# Nanobody substitutions at the FabZ interface

The target is 3-hydroxyacyl-[acyl-carrier-protein] dehydratase FabZ from Brucella abortus.

Target sequence: MSDDNQTKLEAADIQALLAVLPHRYPFLLIDRIVDIDGDVSATGIKNVTINEPHFTGHFPENPIMPGVLIVEAMAQTAGAISLLQRKTGRPGVVYFMTIDNAKFRRPVVPGDRLLLYVKKIKQRANISKYECVAEVDGVKVAEAEVAAMISVADENL

Starting nanobody, numbered sequentially: QLQLVESGGGLVQAGGSMRLSCAASRNIASLTMGWHRQAPGKQRELVAKIHRDFPSIADSVKGRFTISRDNTKNTVYLQMNSLKVEDTAVYYCAALDPLIDREYWGQGTQVTVSS

Computed backbone of the complex, before any changes:
Amino acid sequence: MSDDNQTKLEAADIQALLAVLPHRYPFLLIDRIVDIDGDVSATGIKNVTINEPHFTGHFPENPIMPGVLIVEAMAQTAGAISLLQRKTGRPGVVYFMTIDNAKFRRPVVPGDRLLLYVKKIKQRANISKYECVAEVDGVKVAEAEVAAMISVADENL
Amino acid sequence: QLQLVESGGGLVQAGGSMRLSCAASRNIASLTMGWHRQAPGKQRELVAKIHRDFPSIADSVKGRFTISRDNTKNTVYLQMNSLKVEDTAVYYCAALDPLIDREYWGQGTQVTVSS
Repeated sequence: MSDDNQTKLEAADIQALLAVLPHRYPFLLIDRIVDIDGDVSATGIKNVTINEPHFTGHFPENPIMPGVLIVEAMAQTAGAISLLQRKTGRPGVVYFMTIDNAKFRRPVVPGDRLLLYVKKIKQRANISKYECVAEVDGVKVAEAEVAAMISVADENL
Repeated sequence: QLQLVESGGGLVQAGGSMRLSCAASRNIASLTMGWHRQAPGKQRELVAKIHRDFPSIADSVKGRFTISRDNTKNTVYLQMNSLKVEDTAVYYCAALDPLIDREYWGQGTQVTVSS
């Protein structure tokens, strides 16, 4: 009788991500986003697996997720919620402007479930800055602040 | 499993302050805790959330509301200042465990702001 879908927190599955992000294999890193609050905050989810191509070189006998790809996954999470909010019906373009205060505290390895917490801290025009924290098993593994320009095609009609 | 009980609501005059508490039945340190509200005839909306020391506040209440937690008491607080009539709603405490995608909700507490 009473089904209250208003109590369910907003989320985006892989189909929703493919609809708004231009990234594809092997550079689409996030699997799902949960706890979405508009373009302000969310939690991205990446399942780290041995099958990812960067592990062939990083490192052949010691697979460790490159720190720069953790930052990329943070940025993809922030970019996705910004693009979902715009509802343009087409993928946007996301360019890094800055990466600040990056710290890598613990290696991330295949088998890890990486949680990517992002929170917008500043916005001017089409540039947004997010504070980002990555966790595995409740332990902070990385953090950074990322600023990106988010642009949509055909904005100059 | 996890029970959440809100308290501290009631009647308050516009411009006033009020503090809501949410007591959890077990440890909340690893959870994302939040406050949502639902005004009559409106959809439930996020007011504030916090993961560890990483808070986020909704634009509609930014500068007026703050969220905090005391993990030793398994309690989350919403401090509401400069209250407006439009803040009148039932306020719900929520917890999210993102590892198992499980949500928990309290029963809510009424906040009424009179002019």

All structures and binding effects here are computed, and only experiments could confirm them.

## CDR2 and CDR3 side chains

Problem: What does H51W do in the binder's CDR2?

Solution: Predicted affinity is far lower. His51 lies against target Tyr117 and hydrogen-bonds to it and to Glu135. With tryptophan, the model finds no reliable binding position, perhaps because the larger ring cannot reproduce those bonds.

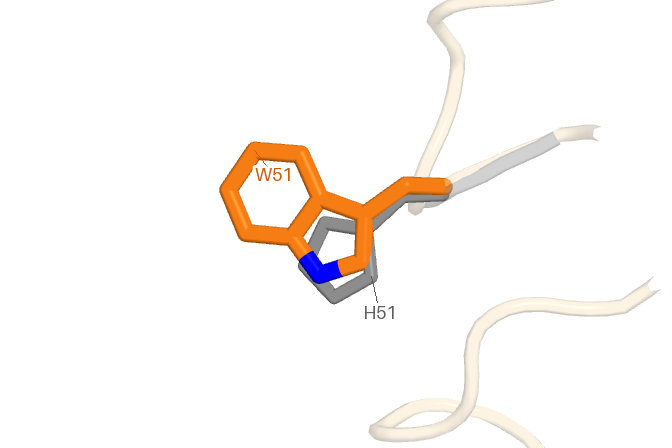
H51W with the parent overlaid on the variant's pose, the old side chain gray, the new one orange and target residues, where drawn, blue. Here and below, any dashes link polar atoms that lie close in one sampled model; some don't hold up in repeat predictions, and the text doesn't count them.

Problem: How does E103D, in CDR3, compare?

Solution: Predicted affinity is about the same, so the parent sequence stays. The shorter aspartate still touches target Lys8 but loses glutamate's packing and backbone hydrogen bond with Leu9. New contacts, including binder His36 against target Leu9, may compensate.

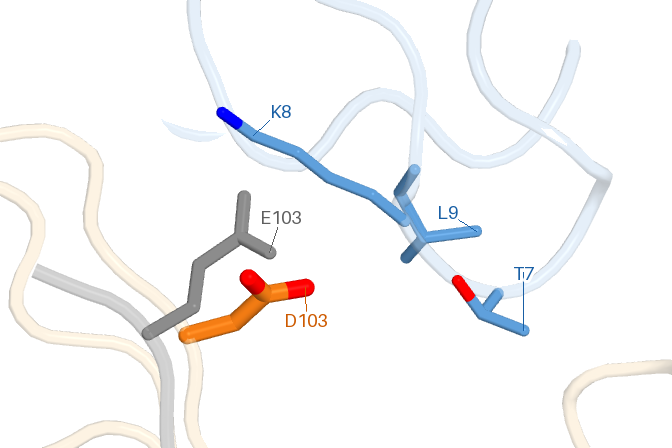
E103D beside target Thr7, Lys8 and Leu9.

Problem: What follows from F54Q in CDR2?

Solution: This variant is much less likely to bind, by the model. Phe54 rests on target strand residues Tyr117, Val118, Lys119, Glu131 and Val133. Glutamine yields no convincing pose, suggesting that this patch needs a broad nonpolar face.

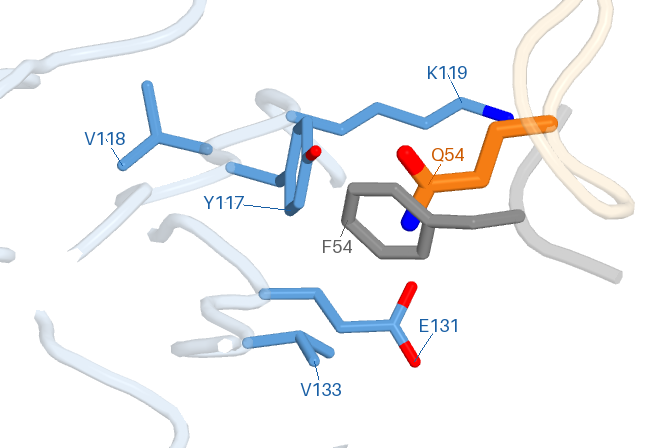
F54Q with target Tyr117, Val118, Lys119, Glu131 and Val133.

Problem: What if K49H and P55E in CDR2 accompany L96F in CDR3?

Solution: The modelled interface deteriorates sharply. In the parent sequence, Lys49 bonds to target Asp35 and Ser41, the Pro55 backbone bonds to target Lys119, and Leu96 touches target Leu9 and Asp35. The variant cannot be placed reliably, and no single substitution can be blamed.

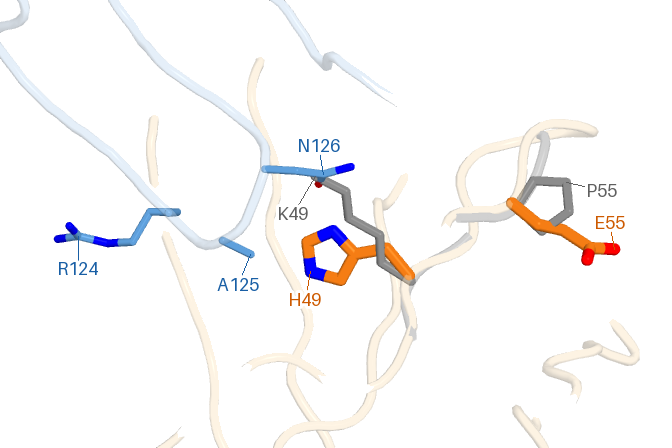
K49H and P55E, with the parent overlaid on the variant's pose, near target Arg124, Ala125 and Asn126.

Problem: How does T32R in CDR1 fare with F54W and L96D?

Solution: The combination is expected to hurt greatly and gives no dependable pose. Thr32 only grazes target Asp35 and Tyr117, whereas Phe54 and Leu96 provide packing. Asp96 could repel target Asp35, but its effect is not isolated.

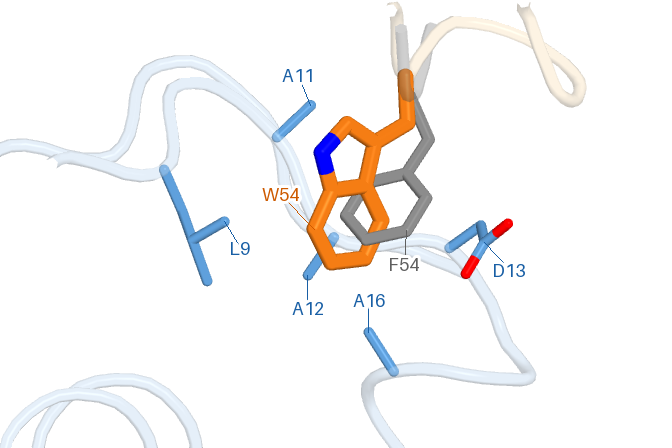
F54W, with the parent overlaid on the variant's pose, near target Leu9, Ala12 and Asp13.

Problem: What does K49S do alone?

Solution: It makes a far poorer predicted binder. Lys49 forms a salt bridge with target Asp35 and hydrogen-bonds to that residue's backbone and to Ser41. With serine, no pose is trustworthy, probably because both charge and reach are lost.

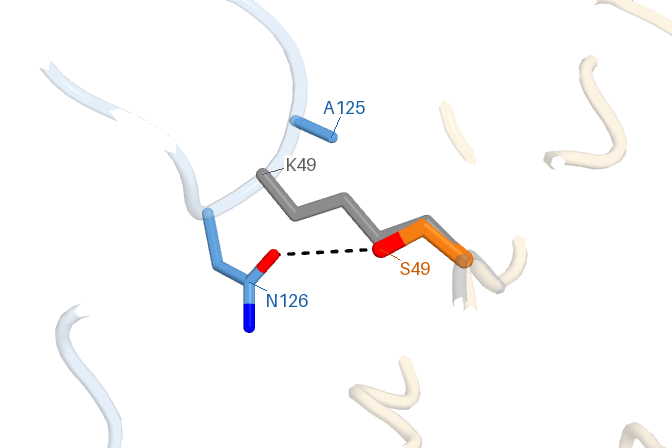
K49S, with the parent overlaid on the variant's pose, near target Ala125 and Asn126.

Problem: What is the effect of S56V in CDR2?

Solution: Predicted affinity is much higher, and this variant becomes the parent sequence. Valine keeps serine's contact with target Lys119 and also meets Ser41. Its branched, nonpolar side chain plausibly fills the space between them better.

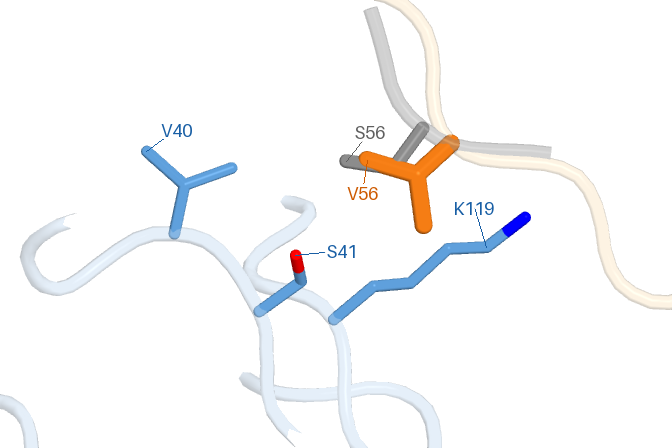
S56V beside target Val40, Ser41 and Lys119.

## The charged patch and the strand surface

Problem: What happens when P55I joins the CDR3 substitutions D101E and E103R?

Solution: The modelled interface improves, and all three carry forward. Ile55 preserves the backbone bond to target Lys119. The longer Glu101 keeps the salt bridge to target Arg32 and adds packing against Arg32 and Val34. Arg103 trades contacts with target Lys8 and Leu9 for salt bridges to Glu10 and Asp35. Reach and charge pairing may both contribute.

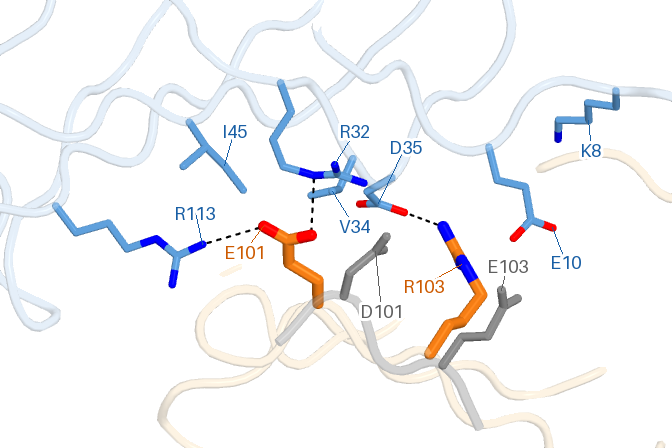
E103R and D101E among target Lys8, Glu10, Arg32, Val34 and Asp35.

Problem: How does F54W fare by itself?

Solution: Predicted affinity is essentially unchanged, so Phe54 stays. Tryptophan covers the same target patch plus Cys132. Either aromatic ring seems acceptable, which hints that the earlier loss with F54W involves T32R or L96D.

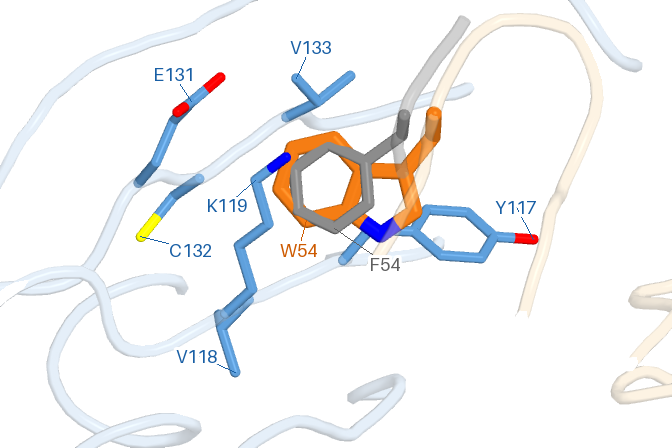
F54W with target Tyr117, Lys119, Cys132 and Val133.

Problem: What comes of combining A29I, H51R and E101Y?

Solution: The variant is far less likely to bind, by the model. Position 29 in CDR1 makes no lasting contact either way. Arg51 keeps target Tyr117 and forms a salt bridge with Glu135. Tyr101 lies against target Leu9, Arg32 and Ile45 but gives up the Arg32 salt bridge, one possible cost.

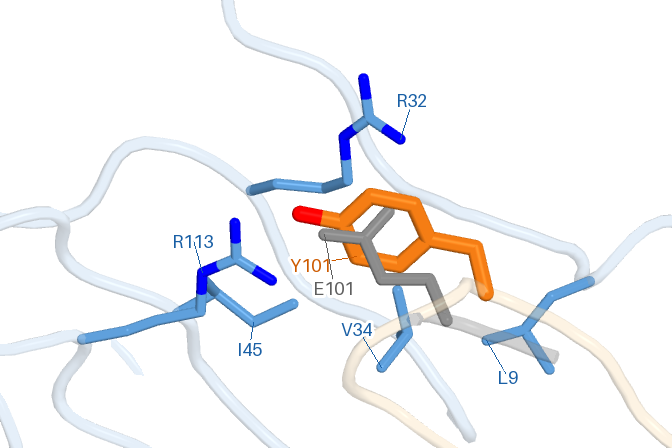
E101Y among target Leu9, Arg32, Val34 and Ile45.

Problem: What about H51T with P98F and R103Y in CDR3?

Solution: Together they are expected to hurt. Thr51 touches target Tyr117 but loses histidine's hydrogen bonds, while Phe98 meets target Leu115 as proline does. Tyr103 replaces salt bridges with a hydrogen bond to target Asp35 and packing against Thr7 and Leu9. The polar losses may outweigh the added packing.

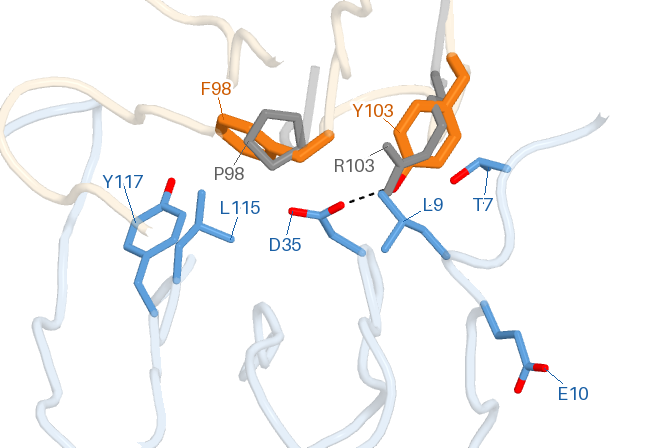
R103Y and P98F with target Thr7, Leu9, Glu10, Asp35 and Leu115.

## Around target Tyr117 and Glu135

Problem: What does H51R do on its own?

Solution: Predicted affinity is lower. Arginine retains the packing and hydrogen bond with target Tyr117 and turns the Glu135 hydrogen bond into a salt bridge. These contacts do not explain the decline.

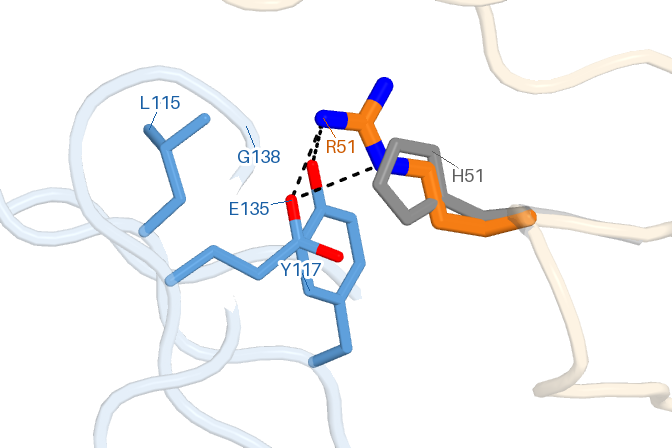
H51R beside target Leu115, Tyr117, Glu135 and Gly138.

Problem: How does H51F compare with the parent sequence?

Solution: It is a much poorer predicted binder. Phenylalanine touches target Ser41 and Tyr117 but cannot make histidine's hydrogen bonds, and binder Arg52 loses its hold on target Gly138. A ring without polar atoms appears insufficient here.

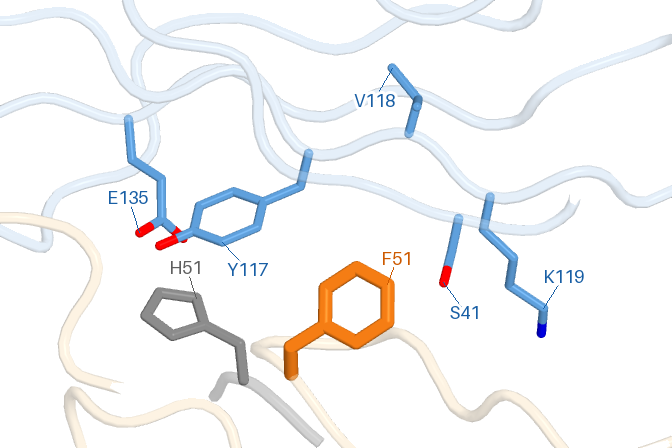
H51F beside target Ser41, Tyr117 and Glu135.

Problem: What results from H51R, R52N and L96F together?

Solution: Predicted affinity is higher, and all three enter the parent sequence. Arg51 forms a salt bridge with target Glu135. Asn52 hydrogen-bonds to that glutamate, giving up Arg52's salt bridge and its contacts with target Gly138. Phe96 extends leucine's packing from target Asp35 to Val34. Since H51R alone is expected to hurt, the gain presumably depends on its companions, perhaps through added packing or by avoiding adjacent arginines.

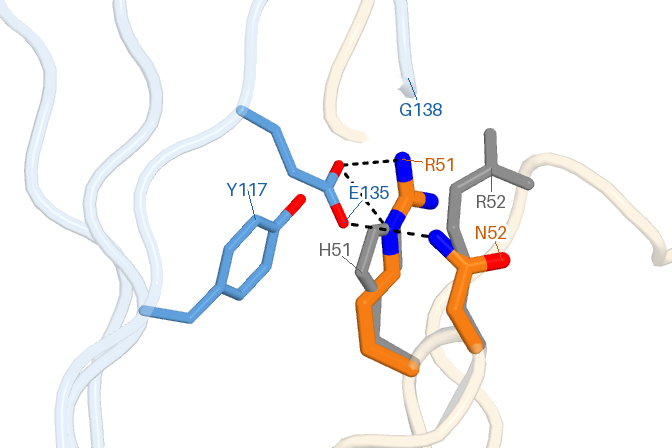
H51R and R52N with target Tyr117, Glu135 and Gly138.

## Around target Asp35 and Leu115

Problem: What do K49N, F96I and L99Y do as a set?

Solution: The modelled interface deteriorates severely, and the pose shifts. Asn49 only brushes target Asp35, losing lysine's salt bridges to Asp35 and Asp37. Ile96 meets target Leu9 instead of Val34 and Asp35. Tyr99 rests on target Arg113 and Leu115, where leucine merely grazes Arg113. Given K49S, losing the lysine is a likely contributor.

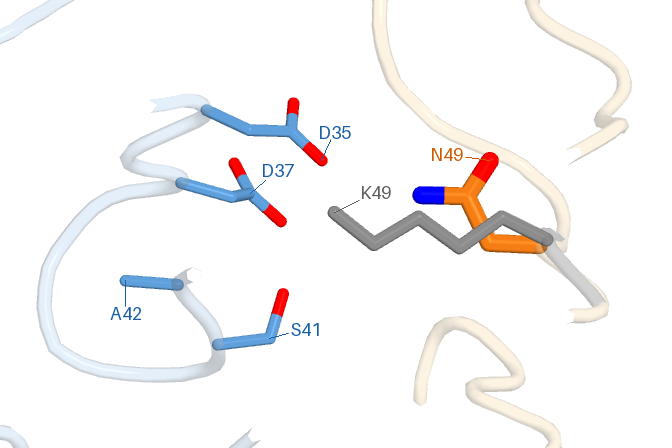
K49N with target Asp35, Asp37, Ser41 and Ala42.

Problem: How does L99Y fare alongside A29V and D97N?

Solution: Predicted affinity hardly changes, and the parent sequence stays. Positions 29 and 97 make no persistent target contact before or after. Tyr99 gains packing with target Leu115 and a hydrogen bond to the Gly138 backbone. Losses elsewhere, including the bond from binder His36 to target Asp37, may offset this.

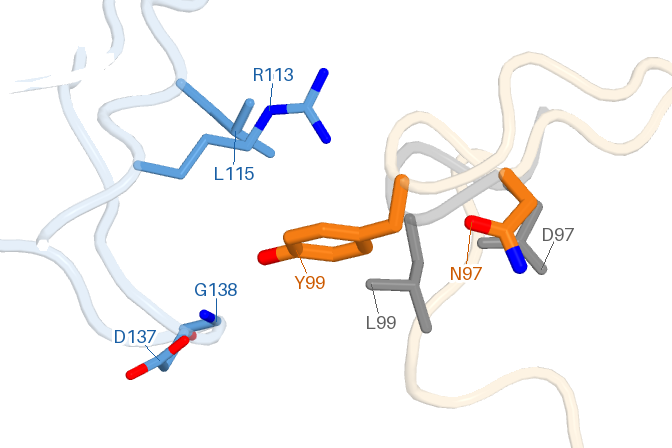
L99Y and D97N with target Arg113, Leu115, Asp137 and Gly138.

## The whole interface

The best design carries H51R, R52N, P55I, S56V, L96F, D101E and E103R. It is a far better predicted binder than the start, with a confidently modelled interface.

Final sequence: QLQLVESGGGLVQAGGSMRLSCAASRNIASLTMGWHRQAPGKQRELVAKIRNDFIVIADSVKGRFTISRDNTKNTVYLQMNSLKVEDTAVYYCAAFDPLIERRYWGQGTQVTVSS

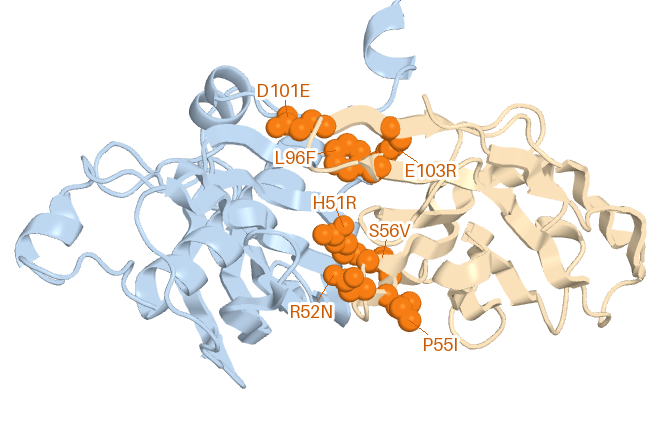
The final complex, with the target pale blue, the binder pale orange and side chains that differ from the start as orange spheres.

In the binder's CDR2, the predictions favor lysine at 49 for target Asp35, Asp37 and Ser41, an aromatic ring at 54 for the patch around target Tyr117 and Val133, and valine at 56 against target Ser41 and Lys119. Position 51 does best when it bonds to both target Tyr117 and Glu135, as histidine or as arginine accompanied by Asn52 and Phe96.

In CDR3, they favor Phe96 against target Val34, Glu101 paired with target Arg32 and Arg113, and Arg103 paired with target Asp35 and Asp37, although these are supported only in combinations. They argue against short, neutral residues at 49, tryptophan or phenylalanine at 51, and glutamine at 54.